Designing a minibinder for the RskA C-terminal domain-containing protein

The surface the binder covers runs from the end of a helix, through a short turn and along an exposed strand, and takes in a few side chains from other strands. It belongs to a bacterial anti-sigma K factor RskA C-terminal domain-containing protein. The binder, a 73-residue miniprotein, pairs its second strand with the exposed strand and lays its second helix and tail against the helical part. All structures and binding effects here are computed, and none is measured.

Target sequence: MTKRRWRFAAAAIITLAAAGGVWRSCHTIGRVTAERDTLVARVEALEDTVATFLRAPTTQVIQIPVSTGGRVGSVTIFADSIRHRWLVRCDGLAPNARDQAYQLWFITDQGMATAAVMPMDQDKPMVIGLEMPGADQRVVGAAMSIEPRAGSATPTGPMVFRRLL

Starting binder: MKTYYVFIFKYDKDDEDEIYTLKEVSEEDLEKLKNAIKNGKIPKKYVEIREATTDKDKAVEAMLKYLKEKGLL

The predicted pose of the binder on its target:
Amino acid sequence: MTKRRWRFAAAAIITLAAAGGVWRSCHTIGRVTAERDTLVARVEALEDTVATFLRAPTTQVIQIPVSTGGRVGSVTIFADSIRHRWLVRCDGLAPNARDQAYQLWFITDQGMATAAVMPMDQDKPMVIGLEMPGADQRVVGAAMSIEPRAGSATPTGPMVFRRLL
Amino acid sequence: MKTYYVFIFKYDKDDEDEIYTLKEVSEEDLEKLKNAIKNGKIPKKYVEIREATTDKDKAVEAMLKYLKEKGLL
Repeated sequence: MTKRRWRFAAAAIITLAAAGGVWRSCHTIGRVTAERDTLVARVEALEDTVATFLRAPTTQVIQIPVSTGGRVGSVTIFADSIRHRWLVRCDGLAPNARDQAYQLWFITDQGMATAAVMPMDQDKPMVIGLEMPGADQRVVGAAMSIEPRAGSATPTGPMVFRRLL
Repeated sequence: MKTYYVFIFKYDKDDEDEIYTLKEVSEEDLEKLKNAIKNGKIPKKYVEIREATTDKDKAVEAMLKYLKEKGLL
């Protein structure tokens, strides 16, 4: 192998490394841009949904402070009492163990009814829409507990919050 | 008789819950609410009227602005 062949080999390696760096930068920029656009779309959708709730004849928004895993967070309920729907936003909930989930409950005049089973595998905010039970069950409050991942028929784990509304 | 759209803030002193209500009320009921707040007749809660107007859009905008400032939107 002559010294000229080694110089061409070294130049080719440097060229391939530079091309790889450019390719990686282009992919990173594209991913970051797509993530930004997705987050903006999510924020706009939440604002539009809340604006629709606020135009109902009576609308209530309740921010409930909670503590999970020694962390301070909140559960915010956007309640449309006329259309019998809730939008629930959870912020700062600690991730669950693999065999557990947060379970949200309606407190009714007939007992506790499952609203949602929400596994928290990552530390991120969660928003969920809920339809209230039928007219024969009057919702008087909300609660959240930590339950087995498949959920429970009644609360069996630690209570995160309980509120009569 | 006028219909008011009222943005009401409540703070539950025991639970530390923050409660934001947008409510359609009569002029008579609005005056009852103002008097109850002024006379301290609403125990265990701090209550404040943040906006009271006959213009529904103005009331909705006031509440949306406050929710954004609180980071709830």

Each candidate is made from the template, the best design up to that point, and compared with it.

The first candidate pairs p.Tyr20Asn with p.Leu22Tyr and is predicted to weaken binding greatly. Both positions lie on the binder's second strand, where Tyr20 rests on target Val61 and Leu22 on target Leu54, while their backbones hydrogen-bond to target Val61 and Thr59. The candidate has no reliable placement on the target. Asparagine offers less nonpolar surface than tyrosine, and a tyrosine may be too large for the leucine's space, but the effects cannot be separated.

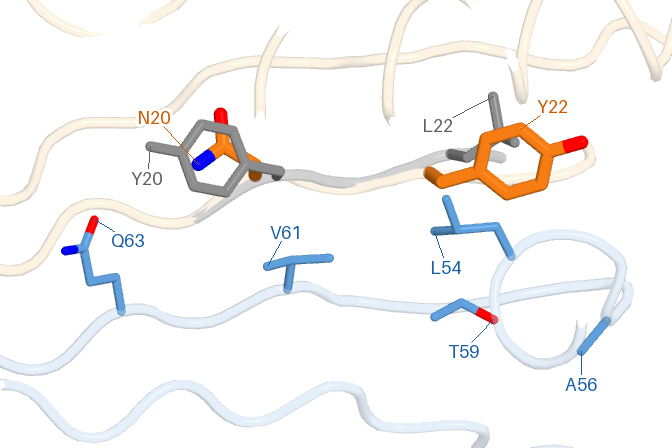
Binder substitutions p.Tyr20Asn and p.Leu22Tyr with target Leu54, Thr59, Val61 and Gln63, showing old side chains in gray, new ones in orange and target residues in blue. Only one of the repeated predictions is pictured each time, with dashes for its possible hydrogen bonds; the text goes by what most predictions agree on, which may be fewer bonds.

On its own, p.Ile19Leu is predicted to weaken binding severely. The binder's Ile19, on the same strand, lies against target Gln60 and Ile62; with leucine, the complex cannot be modelled with confidence. The two side chains are isomers, so shape is the likely issue. Isoleucine branches at the beta carbon, which favors an extended strand, while leucine branches farther out.

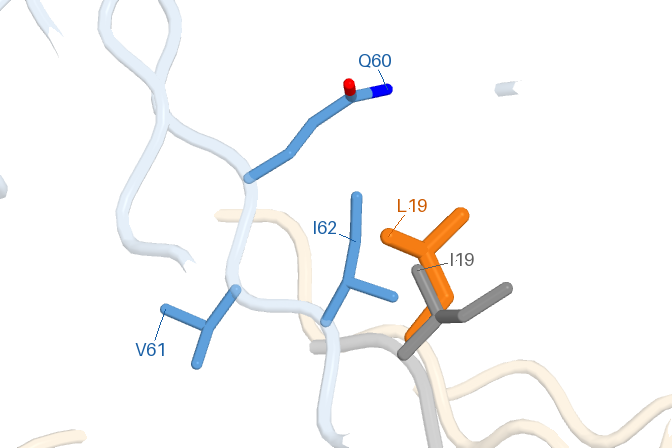
Binder p.Ile19Leu beside target Gln60, Val61 and Ile62.

Combining p.Ile19Leu with p.Val60Glu is also predicted to weaken binding greatly. Val60, on the binder's second helix, sits against target Leu54 and Arg55, and again the candidate finds no dependable position. Glutamate would bring charge to a largely nonpolar contact, but leucine at binder position 19 already suffices for this result, so little is learned about Val60.

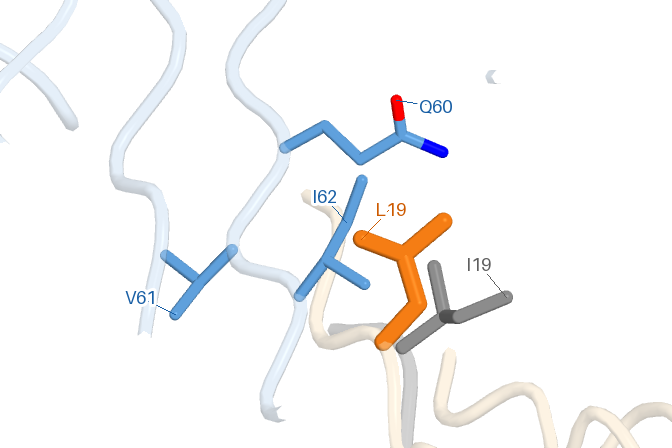
Binder p.Ile19Leu near target Gln60, Val61 and Ile62, with the candidate overlaid on the earlier design's pose.

The substitution p.Lys23His is predicted to weaken binding. Lys23, on the binder's second strand, only grazes target Pro57 and Thr58, yet the histidine version has no trustworthy placement. So light a contact does not explain the loss.

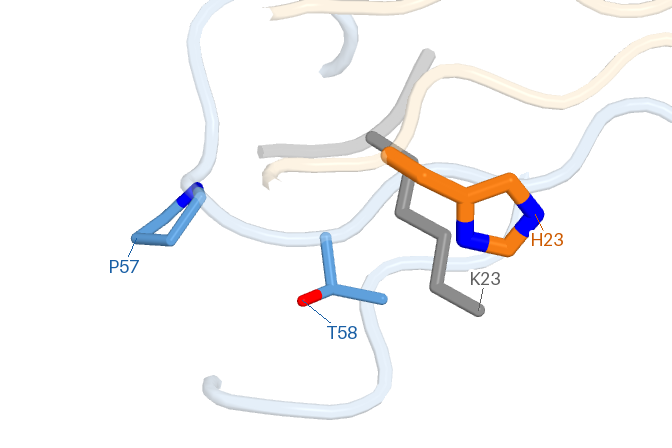
Binder p.Lys23His next to target Pro57 and Thr58.

With p.Glu16Gly, binding is predicted to strengthen, and the candidate becomes the template. Glu16, at the start of the binder's second strand, brushes target Pro65; glycine brushes both Pro65 and Gln63 of the target. The contacts hardly change. Glycine may ease the turn into the strand, or it may help to remove a charge from a run of acidic residues.

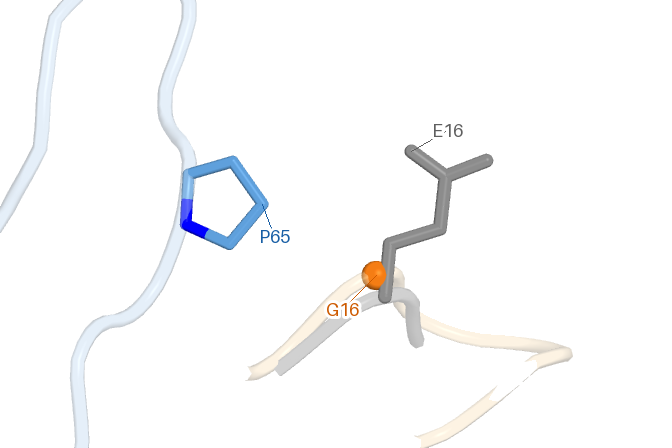
Binder p.Glu16Gly with target Pro65.

Together, p.Leu72Trp and p.Leu73Glu are predicted to weaken binding by a wide margin. In the binder's tail, Leu72 lies against target Gln63 and Thr76 and hydrogen-bonds through its backbone to target Arg89, while Leu73 nestles against target Leu46, Glu47 and Val50. After the change, the binder's position is uncertain. Tryptophan may crowd its site, and glutamate would face both nonpolar side chains and another acid; either could be responsible.

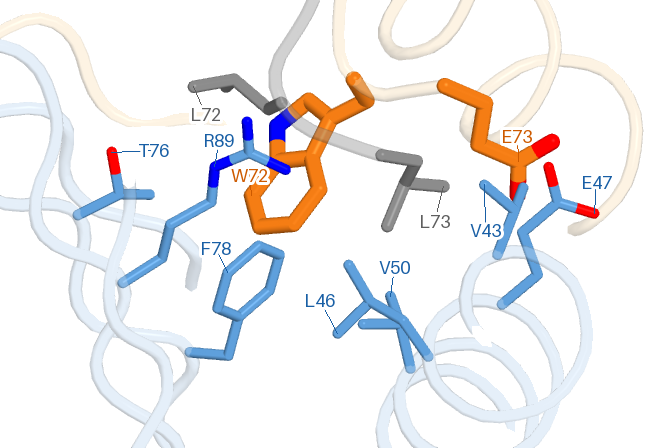
Binder p.Leu72Trp and p.Leu73Glu, overlaid on the earlier design's pose, among target Leu46, Glu47, Val50, Thr76, Phe78 and Arg89.

The pair p.Asp14Glu and p.Asp15Thr is predicted to strengthen binding, and both are carried forward. They sit in the loop before the binder's second strand, where position 14 makes no lasting contact with either side chain. Asp15 forms a salt bridge with target Arg163; threonine gives that up but still leans on the arginine. At the strand's other end, binder Glu24 gains a backbone hydrogen bond with target Pro57. The longer strand pairing may account for the gain, though neither substitution can be credited alone.

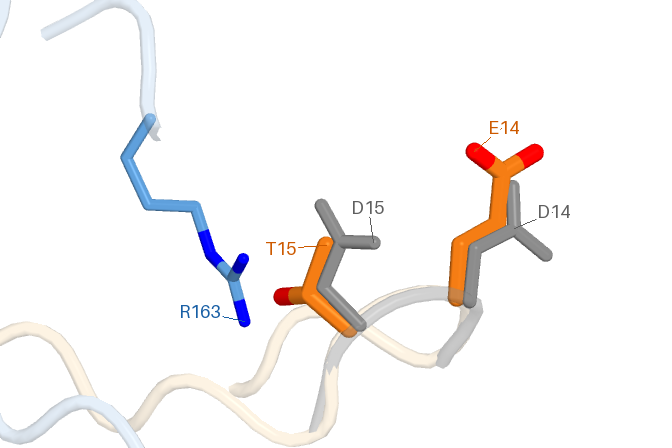
Binder p.Asp14Glu and p.Asp15Thr with target Arg163.

A candidate carrying p.Glu18Lys and p.Leu73Ile is predicted to strengthen binding and takes over as the template. On the binder's second strand, Lys18 keeps the glutamate's backbone hydrogen bond with target Gln63 and now also packs against that residue, while binder Tyr20 gains a hydrogen bond to it. In the tail, Ile73 touches the same target residues as the leucine did: Leu46, Glu47, Val50 and Phe78. The new contacts center on target Gln63, but a better fit of the isoleucine could matter as much.

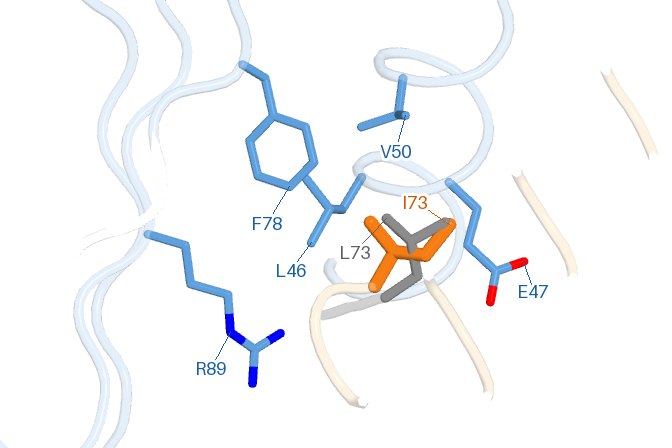
Binder p.Leu73Ile among target Leu46, Glu47, Val50, Phe78 and Arg89.

Introducing p.Lys70Arg is predicted to leave binding essentially unchanged, and the template stays. Near the end of the binder's second helix, neither side chain keeps in contact with the target. Exchanging one positive residue for another there would be expected to do little.

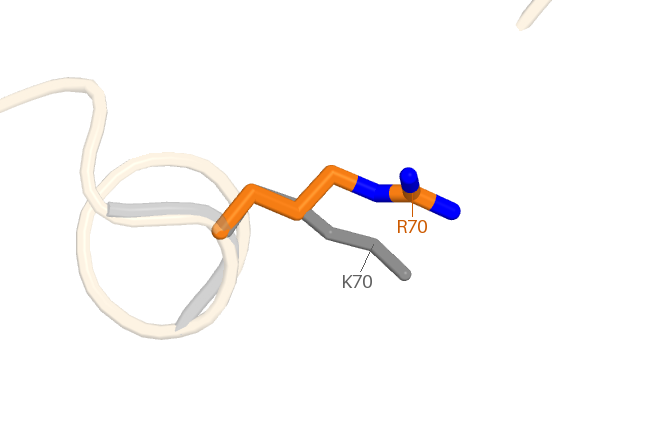
Binder p.Lys70Arg, with no target residue close enough to draw.

Binding is predicted to weaken when p.Ile19Val is joined by p.Lys56Glu. Valine preserves the binder strand's contacts with target Gln60 and Ile62. On the binder's second helix, Lys56 lies along target Arg55 and hydrogen-bonds to its backbone; glutamate loses both interactions and instead forms a salt bridge with target Arg4, outside the main site. Binder Lys18 also stops packing against target Gln63, and binder Gly71 loses a backbone hydrogen bond to target Arg89. The lysine's loss is the likelier cause, since its positive tip suits the exposed backbone carbonyls at the end of a helix.

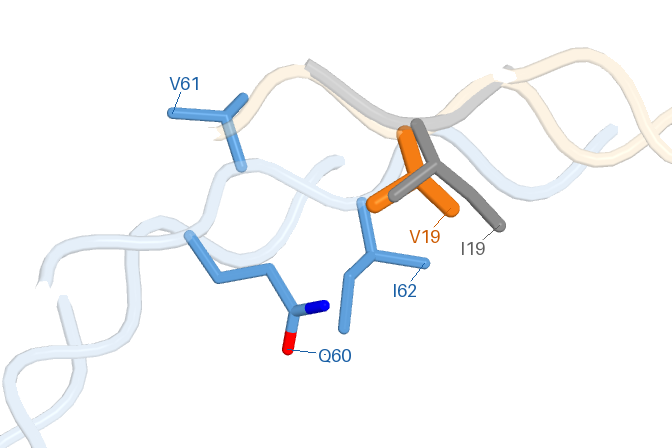
Binder p.Ile19Val beside target Gln60, Val61 and Ile62.

The combination of p.Met63Glu and p.Ile73Phe is predicted to weaken binding sharply. Met63, on the binder's second helix, spans target Leu54 and Val61, whereas glutamate reaches only Leu54. In the tail, phenylalanine retains target Leu46, Glu47 and Val50 but loses Phe78. Binder Leu64 and Leu67 pick up target Val50 and Leu54, respectively, while binder Leu22 leaves target Leu54, and binder Lys18 and Tyr20 lose side-chain contacts with target Gln63. A charge in the nonpolar center, an oversized tail residue, or both may be shifting the fit.

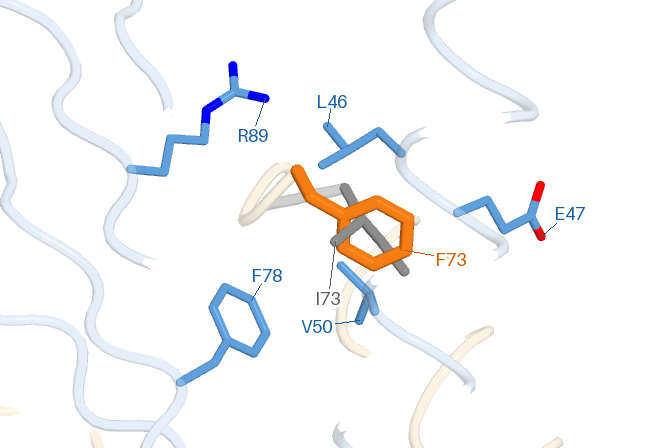
Binder p.Ile73Phe among target Leu46, Glu47, Val50, Phe78 and Arg89.

The single substitution p.Phe7Leu is predicted to strengthen binding, making this the new template. Position 7, on the binder's first strand, has no persistent target contact before or after. Elsewhere, binder Glu24 now packs against target Pro57, while the Lys18 packing and Tyr20 hydrogen bond with target Gln63 disappear, as does binder Met63's contact with target Val61. These shifts do not readily explain the gain, which may arise from packing within the binder.

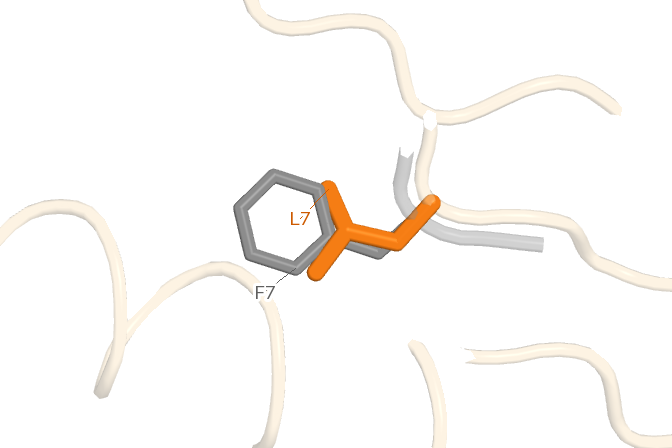
Binder p.Phe7Leu, with no target residue near enough to show.

Making p.Leu22Val is predicted to weaken binding. The binder's second strand keeps its backbone hydrogen bond with target Thr59, but the shorter side chain no longer reaches target Leu54, and binder Glu24 stops packing against target Pro57. Although valine suits strands, this position seems to need leucine's reach across to the target helix.

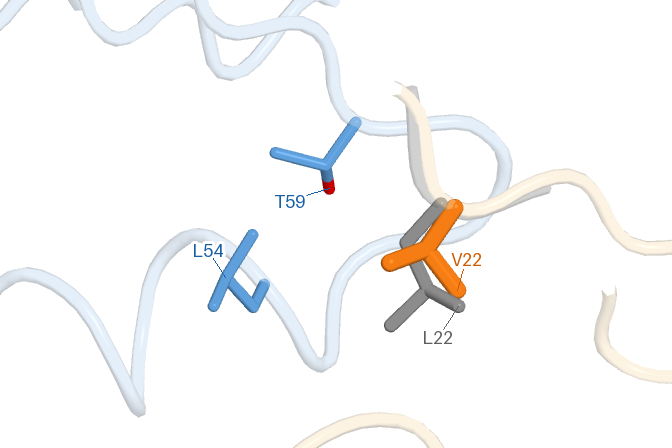
Binder p.Leu22Val with target Leu54 and Thr59.

Taken alone, p.Ile19Val is predicted to leave binding about the same, and it is not adopted. Valine on the binder's second strand holds target Ile62 but lets go of target Gln60, which binder Thr21 now touches. Tolerance of valine but not leucine fits a preference for beta branching. It also points to p.Lys56Glu as the cost in the earlier pair, although the template has since changed.

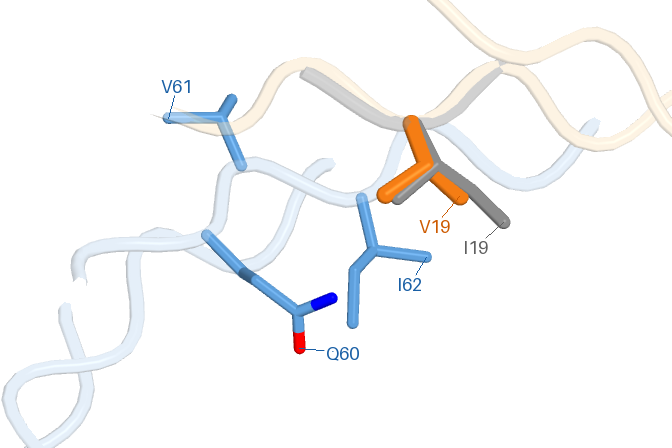
Binder p.Ile19Val alongside target Gln60, Val61 and Ile62.

For p.Asp17Lys with p.Val60Ile, binding is predicted to weaken greatly. Asp17, on the binder's second strand, rests against target Ile64 and Arg163 and forms a salt bridge with the arginine. Lysine abandons these for a contact with target Ile62 and a hydrogen bond to the backbone of target Leu164. On the binder's helix, Ile60 keeps valine's partners, target Leu54 and Arg55, and binder Leu72 gains a contact with target Thr76. Reversing the charge beside the arginine is the more plausible cause, though isoleucine's extra bulk is not ruled out.

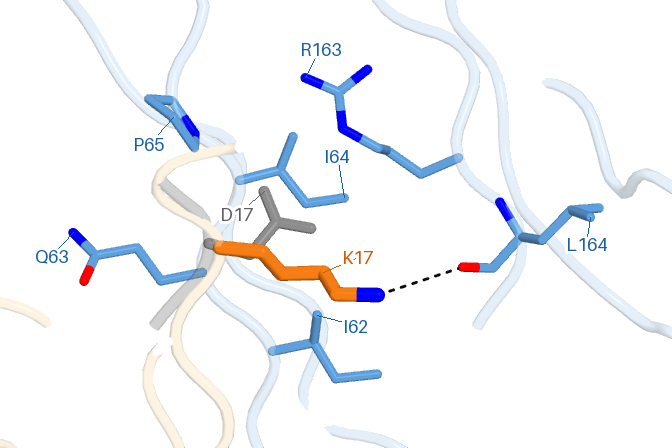
Binder p.Asp17Lys near target Ile62, Ile64, Arg163 and Leu164.

The substitution p.Glu24Ile is predicted to weaken binding substantially. Glu24 closes the binder's strand pairing, packing against target Pro57 and sharing a backbone hydrogen bond with it. Isoleucine only skims the proline, and the bond is gone. A side chain can evidently affect a backbone interaction, perhaps here by changing how the strand's end lies.

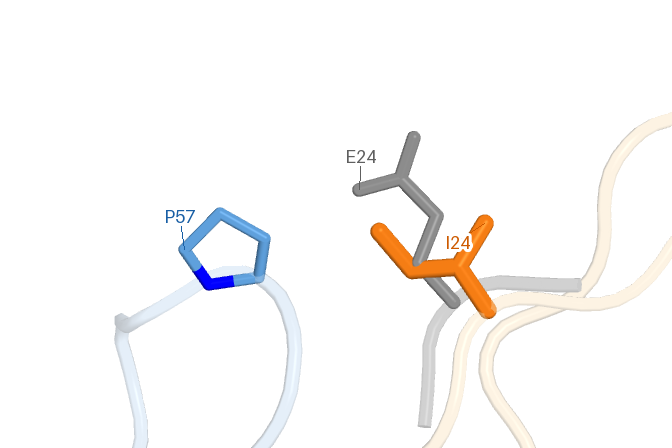
Binder p.Glu24Ile beside target Pro57.

Two substitutions, p.Lys18Asn and p.Lys23Asn, are together predicted to weaken binding. On the binder's second strand, Asn18 keeps the backbone pairing with target Gln63 and adds a hydrogen bond to it, while Asn23, like the lysine, only brushes target Pro57 and Thr58. Binder Thr15 gains a backbone hydrogen bond to target Arg163, and binder Asp17 and Thr21 gain contacts with target Ile62 and Gln60, respectively. Binder Glu24, however, stops packing against target Pro57. That loss, or asparagine's low preference for strands, may outweigh the added contacts.

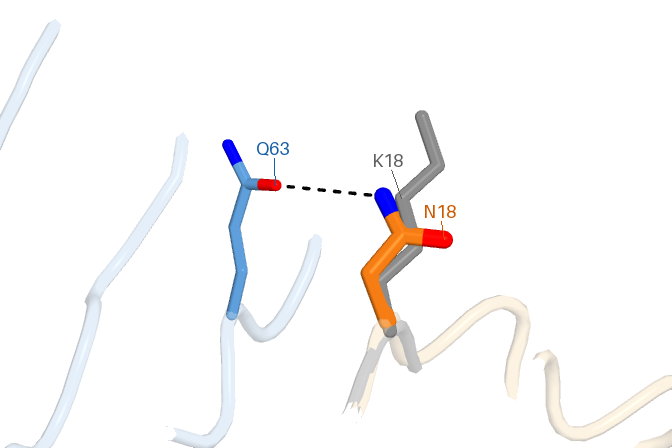
Binder p.Lys18Asn with target Gln63.

Pairing p.Thr15Tyr with p.Lys23Leu is predicted to weaken binding heavily. In the template, the binder's loop residue Thr15 leans on target Arg163, and its strand residue Lys23 lightly touches target Pro57 and Thr58. The candidate cannot be placed with any assurance. Tyrosine may be too bulky for the loop, but every candidate lacking Lys23 has fared worse, so the cause remains open.

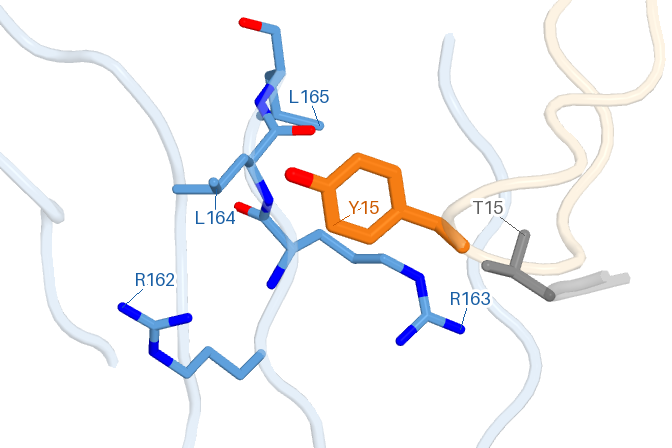
Binder p.Thr15Tyr near target Arg162, Arg163, Leu164 and Leu165, with the candidate overlaid on the earlier design's pose.

The best design overall carries p.Phe7Leu, p.Asp14Glu, p.Asp15Thr, p.Glu16Gly, p.Glu18Lys and p.Leu73Ile. It is predicted to bind far more strongly than the starting binder, and its interface is modelled with confidence.

Final binder: MKTYYVLIFKYDKETGDKIYTLKEVSEEDLEKLKNAIKNGKIPKKYVEIREATTDKDKAVEAMLKYLKEKGLI

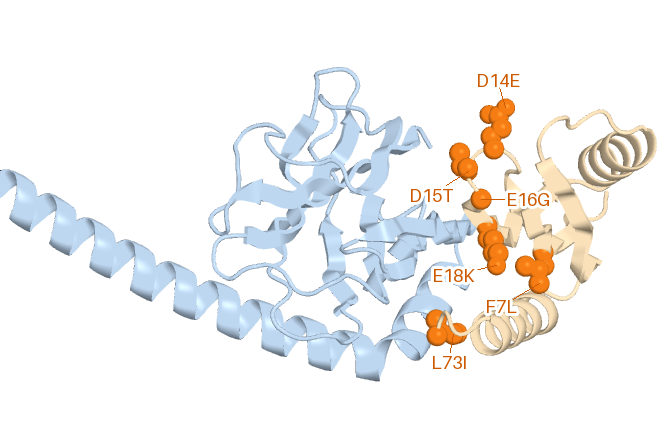
The whole final complex, with the target in pale blue, the binder in pale orange and side chains that differ from the start as orange spheres.

For this target, the predictions favor a binder strand whose backbone pairs with target Gln63, Val61, Thr59 and Pro57. Along it, they favor an acid at binder position 17 facing target Arg163, a beta-branched nonpolar residue at 19 against target Ile62, leucine at 22 to reach target Leu54, and glutamate at 24 against target Pro57. The binder's Lys18, Tyr20 and Lys23 are best retained, with glycine at 16 and leucine at 7, whose benefits appear indirect.

On the helix and tail, the favored design covers target Leu54, Ala51 and Val61 with the binder's nonpolar Val60, Met63, Leu64 and Leu67. Binder Lys56 and Asp57 engage target Arg55, and binder Lys68 pairs with target Glu47, though Asp57, Leu64, Leu67 and Lys68 are never varied. Binder Leu72 lies against target Gln63, and a medium-sized aliphatic residue at binder position 73 suits target Leu46, Val50 and Phe78.

The predictions argue directly against the binder's Leu19, Val22, His23 and Ile24 variants. With less certainty, because the substitutions come in pairs, they also disfavor reversing the charge at binder position 17 or 56, placing acids on the nonpolar contact surface, and putting large aromatic residues in the tail.